A tyrosine lies next to an arginine on one strand of the target, a PPPDE domain-containing protein from Herpotrichiellaceae, offering an aromatic ring and a positive charge side by side. The designs described here were variants of a 91-residue minibinder facing that strand and the loops around it. All structures and binding outcomes came from computation, and none was measured.

Target: MAMMTVYEVQYTRLPAFHAAIYIQRDEAGGLLYHAVGSGVAGFQYEACATKRPQKTRSFYRMWPKGRVAVQDLPRVDLICQEVPVPRVQMVSGVHIQRDCRHWVYEALKDLRAAGVLQEISQKQ

Starting binder: DDDDDDEEVDYTDEEVQNPEIQENTLFRGRRRMNRARRRRLRKVRRAGGGSAAGRATIAIINLYHRQFNRMYRANMREVKQAMAERRAAQQ

Structure prediction before any mutation:
């Protein structure tokens, strides 16, 4: 069964940072799944092709989170579409933003619960 | 000097999983965000940072900077834990 590694990736992106789910497909890159936008403008879910994150100027961190079977790849997008994007919050008159890392955490959790994201295992 | 570390780096897939490399990219990211914050604060002060709009803008810049610093510290703790585990496994 062909498996692809699933990563959490972070970029330095104004005003603070950006986090996404990245699945590497080949040497040229893979697919990125993330909530894009800002707390001010609002967030929108996006899935897109990308080059390898470590080749970008804003690259910050990349960390393996599991594996996905090639045949399950379409289910990743379907499940991520259902994860609520971050919303703007006001606390005591201060603008508080849930960030895209919270979105990534919830998306990975849902992918695990669906059996799509499998643990990184040494059973083999 | 911290200000000279913005060169683009092309890490291999193996390197990006190395916690020592990850530590370096975290340091670089922190320096980038600190420079960007200083630049933005300077711009607001020149445009009248004492106004109500200027004060609100400064508060937002500082809020995002605090959010970034929390993420940086959490990431650095994880990276340092991974380095410690790697060293233990080599013994």

The binder began with an acidic loop, followed by two helices that met around the target's Y60 and R61. Each design was built on the best so far, the incumbent, and compared with it. Mutations always refer to the binder.

The first design combined Y11H in the loop with F68L and E78K in helix 2. Y11 had rested on the target's Q54, F68 on its A16 and Y60, and E78 had formed a salt bridge with its R61. Computed binding dropped sharply, and the binder could not be placed reliably. Putting lysine opposite arginine was a plausible culprit, although either other mutation could have contributed.

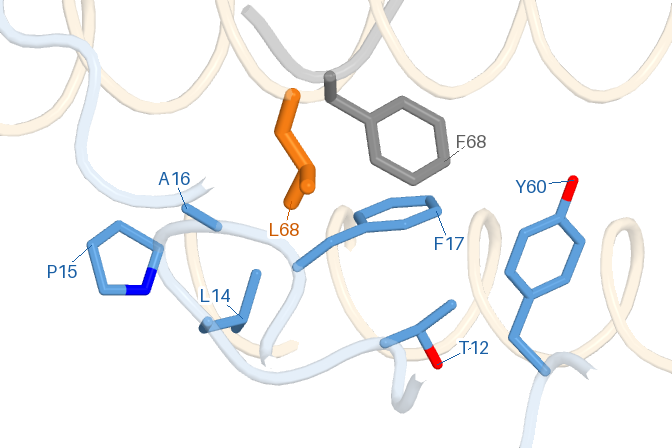
F68L near target A16, F17 and Y60, with the old side chain in gray, the new one in orange and target residues in blue. Each close-up shows one of several predicted models, with close polar atoms joined by dashes; only those that persist from model to model count as bonds in the text.

Next came L26I in helix 1, with L63Y and F68L in helix 2. L26 had lain against target Y60 and R61, L63 against H95, and F68 against A16 and Y60. Computed binding went down, leaving no trustworthy arrangement to inspect. Both designs so far had removed the F68 ring, which cast suspicion on that change without isolating it.

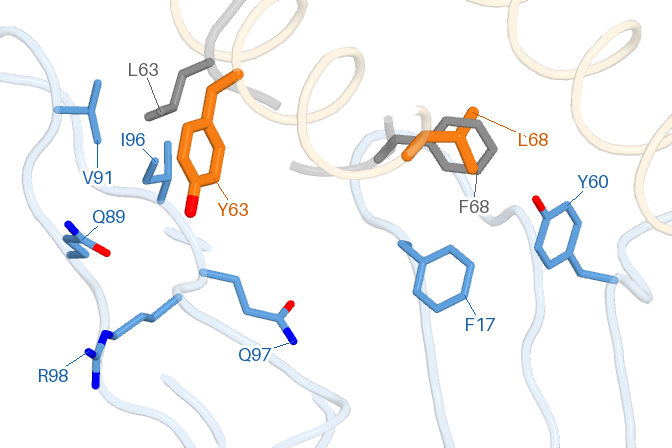
L63Y and F68L with target F17, Y60, I96 and Q97.

D13A, L26F and N75K were then tried together. In the loop, D13 had hydrogen-bonded to target Q24 and Q54 and paired with R52. L26 had touched target Y60 and R61, and N75, in helix 2, had hydrogen-bonded to Q10 and R61. The result was a steep fall in computed binding and an uncertain placement. Alanine has no side-chain hydrogen bonds to offer, and lysine may have been repelled by R61.

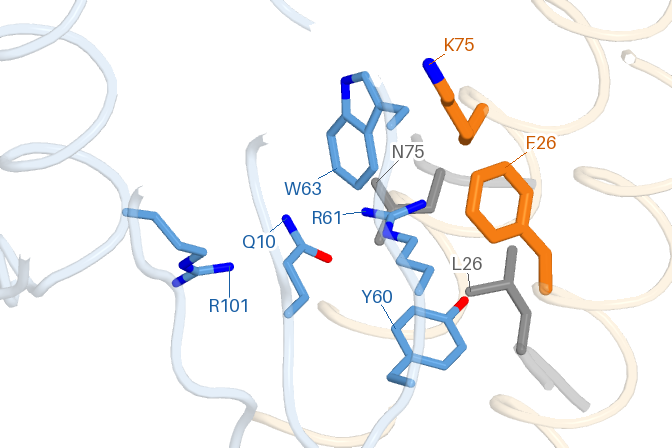
N75K and L26F with target Q10, Y60 and R61.

Another design joined L26F to Y11H and T25A. Besides the L26 contact with target Y60 and R61, this involved Y11 on Q54, and T25 in helix 1, which touched F59 and hydrogen-bonded to the Y60 backbone. Computed binding held about level. F26 occupied the same patch as leucine, H11 used its backbone to bond to target R52 and Q54, and A25 only grazed Y60. Gains and losses may have cancelled, and the starting binder remained the incumbent.

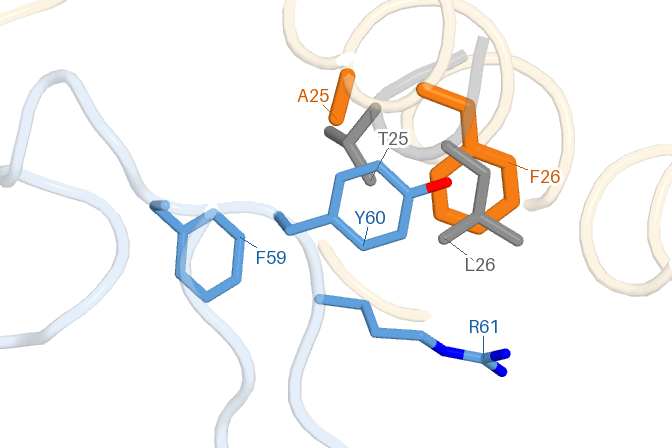
L26F and T25A beside target F59, Y60 and R61.

N18D altered a loop residue that had no consistent contact with the target. Computed binding declined. The aspartate made no contact either, while binder V16 lost touch with target M62 and binder Y64 with Q97. Extra charge may have disturbed an already acidic loop, but the contacts gave no direct explanation.

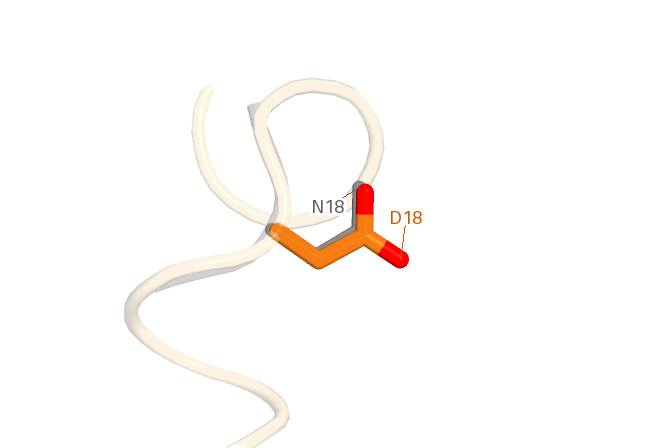
N18D, with no target residue near enough to be drawn.

R37Y replaced an arginine in helix 1 that also had no lasting hold on the target. Computed binding went up, and this design became the incumbent. The tyrosine showed no steady contact at this stage, and some contacts elsewhere disappeared, so the interface did not explain the gain. Removing positive charge from an arginine-rich helix facing a basic site might have helped.

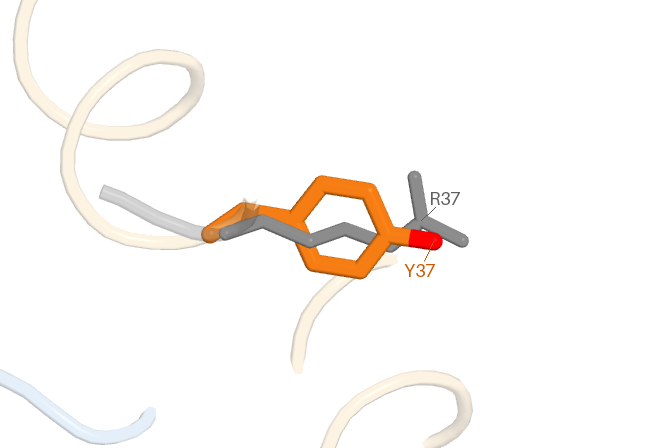
R37Y, with no target residue within drawing distance.

On that background came D13S, L26F and Y64Q. D13 had bonded to target Q24, Q54 and R52, L26 now touched only Y60, and Y64 in helix 2 lay against P15, A16 and I96. Computed binding rose again, and all three mutations were carried forward. S13 gave up the salt bridge but kept the hydrogen bonds to the target's glutamines and nestled against Y7 and M62, while binder D10 took over the pairing with R52. F26 spanned target Y60 and R61, and Q64 retained only P15. This comparison could not divide the credit.

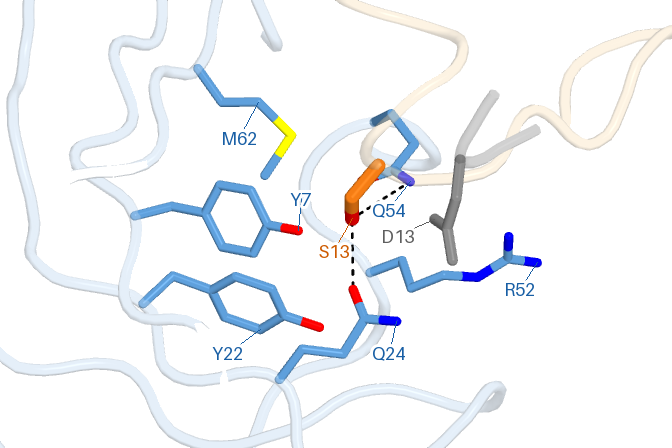
D13S among target Y7, Q24, R52, Q54 and M62.

F26L reversed just one of those changes, removing the ring that lay on target Y60 and R61. Computed binding fell a long way. Leucine reached the same residues, but binder M33 lost target R13 and L14. A flat aromatic face probably suited the tyrosine and arginine better, and may have helped seat the rest of helix 1. Phenylalanine clearly mattered in this background.

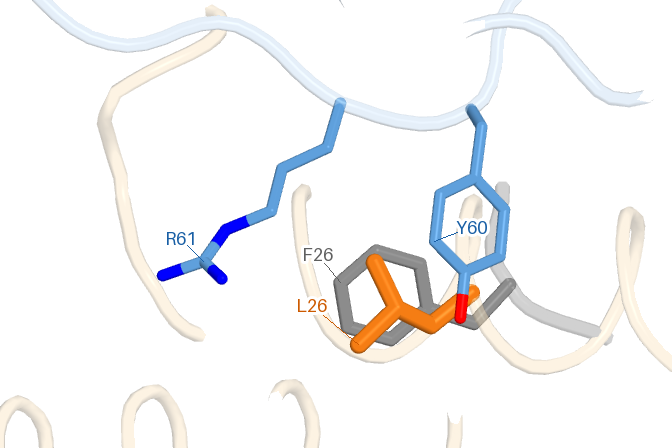
F26L against target Y60 and R61.

The next design paired T25L with N75D. T25 had been touching target F59 and Y60, while N75 lay against Y60 and hydrogen-bonded to both Y60 and R61. Computed binding improved, making this the new incumbent. L25 rested on target F59, and D75 kept its hold on Y60 while forming a salt bridge with R61. Binder Q17 and R28 also gained hydrogen bonds to the target's backbone. Leucine against an aromatic ring and aspartate against arginine both made chemical sense, but neither was tested alone.

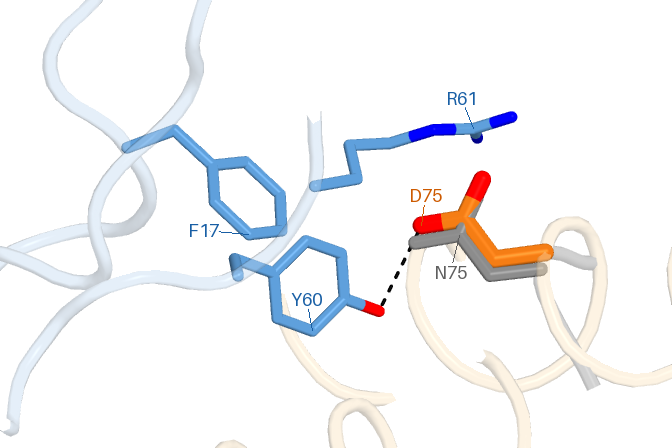
N75D with target F17, Y60 and R61.

S13N was then combined with M33F and A36P in helix 1. S13 had contacted target Y7, Q24 and Q54, M33 had stretched across T12, R13, L14 and A16, and A36 had touched L14. A large drop in computed binding followed. N13 added a hydrogen bond to target Y7, but F33 reached only T12 and L14, and P36 lost contact. Binder Y37, which in the incumbent had come to touch target L14 and P15, lost its L14 contact and its bond to the P15 backbone. Proline may have distorted the helix, and the rigid ring may have fitted less well than methionine.

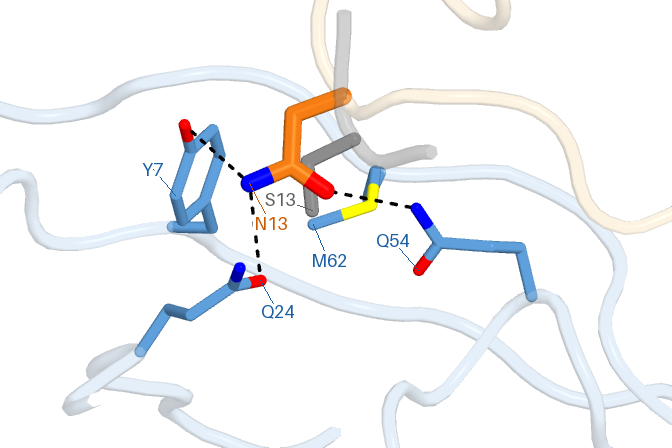
S13N with target Y7, Q24, Q54 and M62.

T12S, M33H and D75W sampled all three parts of the binder. Its T12 had merely brushed target R52 and Q54, whereas M33 covered the stretch around L14 and D75 held Y60 and R61. Computed binding went far down, with no dependable placement of the binder. Tryptophan removed the charge facing R61 and added bulk, while histidine made position 33 more polar; either could have been costly.

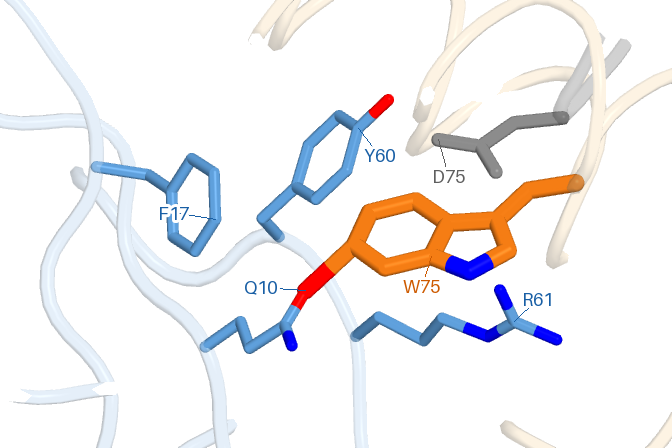
D75W with target Q10, F17, Y60 and R61.

Another design brought together D3F, F26M and L63I. D3, near the start of the loop, had grazed target R57, F26 lay on Y60 and R61, and L63 no longer had a regular partner. Computed binding decreased steeply. F3 settled against target R57, I63 stayed clear, and M26 kept the phenylalanine's partners, but binder M33 and Y37 lost parts of their hold around target L14. The resemblance to F26L suggested that losing the ring was the main problem.

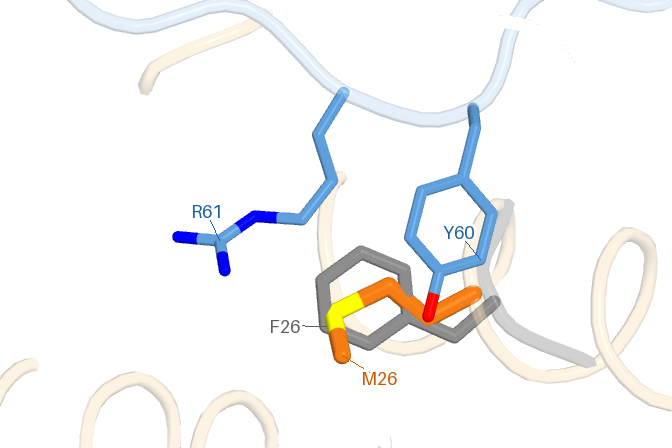
F26M beside target Y60 and R61.

F26H, on its own, put a different ring at the position facing target Y60 and R61. Computed binding plunged, and no convincing complex emerged. Histidine is smaller and more polar than phenylalanine, so the patch appeared to need a broad hydrophobic face as well as aromatic character.

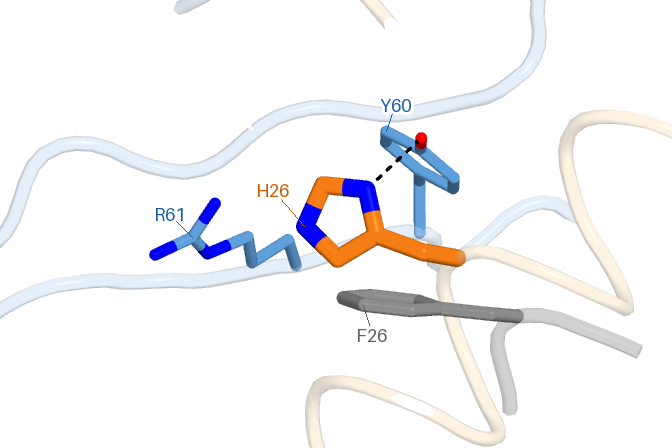
F26H next to target Y60 and R61.

D4L and E8S in the loop were tried with R32N in helix 1. D4 had no regular contact, E8 only skimmed target R57, and R32 lay along R57 and S58. Computed binding was essentially unchanged, and the incumbent stayed. Neither L4 nor S8 engaged the target, and N32 hardly reached R57, suggesting that these positions contributed little.

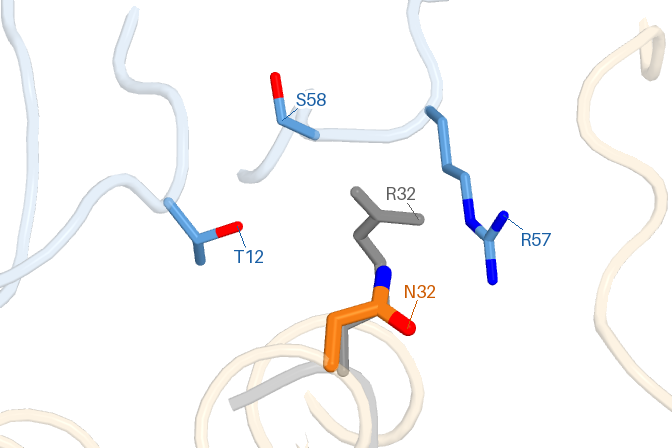
R32N near target T12, R57 and S58.

R28M changed a helix 1 arginine that had hydrogen-bonded to the backbone of target R57 and F59. This lowered computed binding. Methionine found no stable contact, probably because it has much of arginine's length but cannot donate hydrogen bonds to backbone carbonyls.

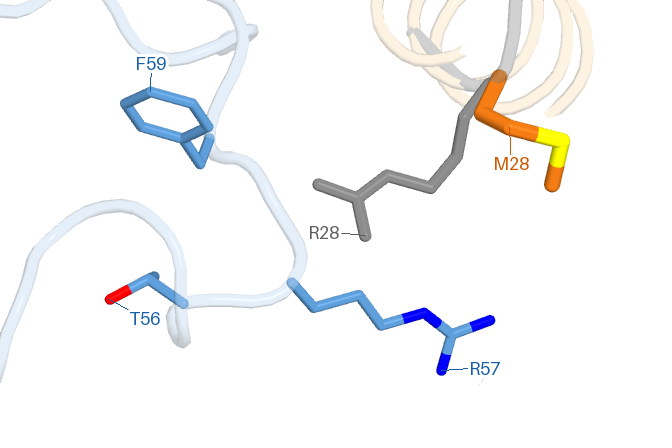
R28M with target T56, R57 and F59.

S13E returned an acid to the position where serine touched target Y7 and bonded to Q24 and Q54. Computed binding stayed about where it was, so serine was retained. Glutamate kept those interactions, reached target M62 and formed a salt bridge with R52. The cost of ordering a longer, charged side chain may have offset the additions.

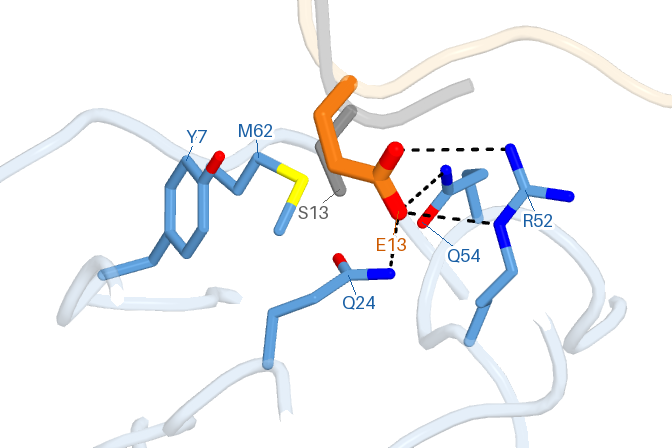
S13E among target Y7, Q24, R52, Q54 and M62.

E8D, Y11T and R28E came next. E8 had been at the fringe of target R57, Y11 had bonded to Q54 through its own backbone, and R28 had held the backbone of R57 and F59. Computed binding suffered a large fall. T11 preserved the backbone bond and added one to target R52, but D8 and E28 made no lasting contact, and binder D10 no longer lay against target K55. Glutamate, like methionine, could not replace the arginine's hydrogen bonds, a likely part of the loss.

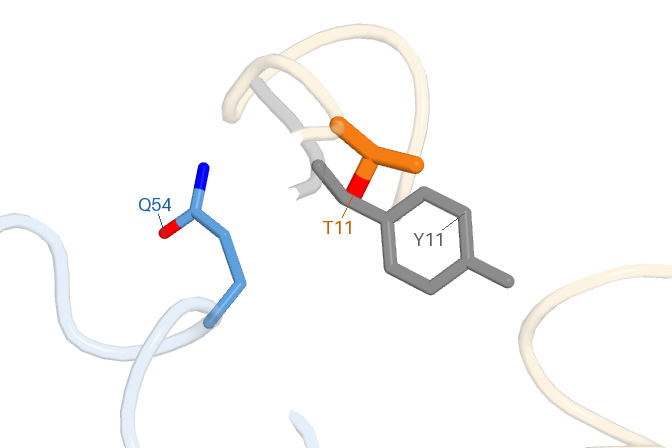
Y11T beside target Q54.

T12L and S13T were combined with R32N. Binder T12 had lightly touched target R52 and Q54, S13 had engaged Y7, Q24 and Q54, and R32 had rested on R57 and S58. Computed binding went down. L12 remained peripheral, T13 kept the hydrogen bonds and reached target M62, and N32 again only skirted R57. Binder Q17 lost its bond to the M62 backbone. Since R32N had been tolerated in other company, the branched loop side chains were the likelier cause.

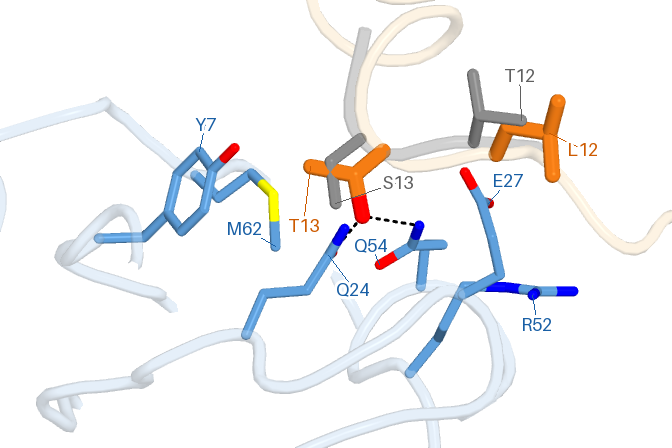
S13T and T12L near target Y7, Q24, R52, Q54 and M62.

The best design overall was the one that introduced T25L and N75D, on top of R37Y, D13S, L26F and Y64Q. Its computed binding was far above that of the starting binder, and its interface was predicted with confidence.

Final binder: DDDDDDEEVDYTSEEVQNPEIQENLFFRGRRRMNRAYRRRLRKVRRAGGGSAAGRATIAIINLQHRQFNRMYRADMREVKQAMAERRAAQQ

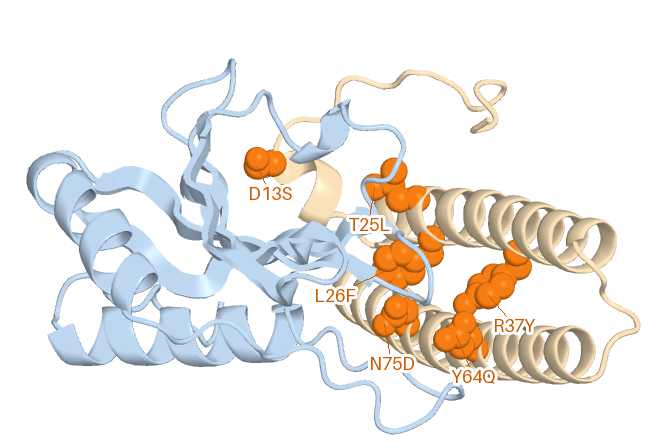
The final complex, with the target in pale blue, the binder in pale orange and side chains that differ from the start as orange spheres.

The predictions favored a binder built around the target's Y60 and R61. The clearest preference was for phenylalanine at binder position 26, where leucine and histidine each sharply reduced computed binding. Arginine at 28 also had direct support, bonding to the backbone of target R57 and F59. On evidence from combined mutations, the predictions favored acids at 75 and 78 facing R61, and leucine at 25 against F59.

Around the target's L14 to F17, the best model used largely hydrophobic side chains from M33, A36, Y37, F68 and M71, with Y37 beneficial even before it made steady contact. In the binder's loop, position 13 appeared to suit a hydrogen-bonding partner for target Q24 and Q54, with serine and glutamate about equal, while D10 paired with target R52.

The predictions argued against lysine opposite R61, proline within helix 1 and bulk at position 75, although each was tested alongside other mutations, and against an acid at position 18. Above all, they favored keeping the phenylalanine ring at 26 and the hydrogen-bond donor at 28.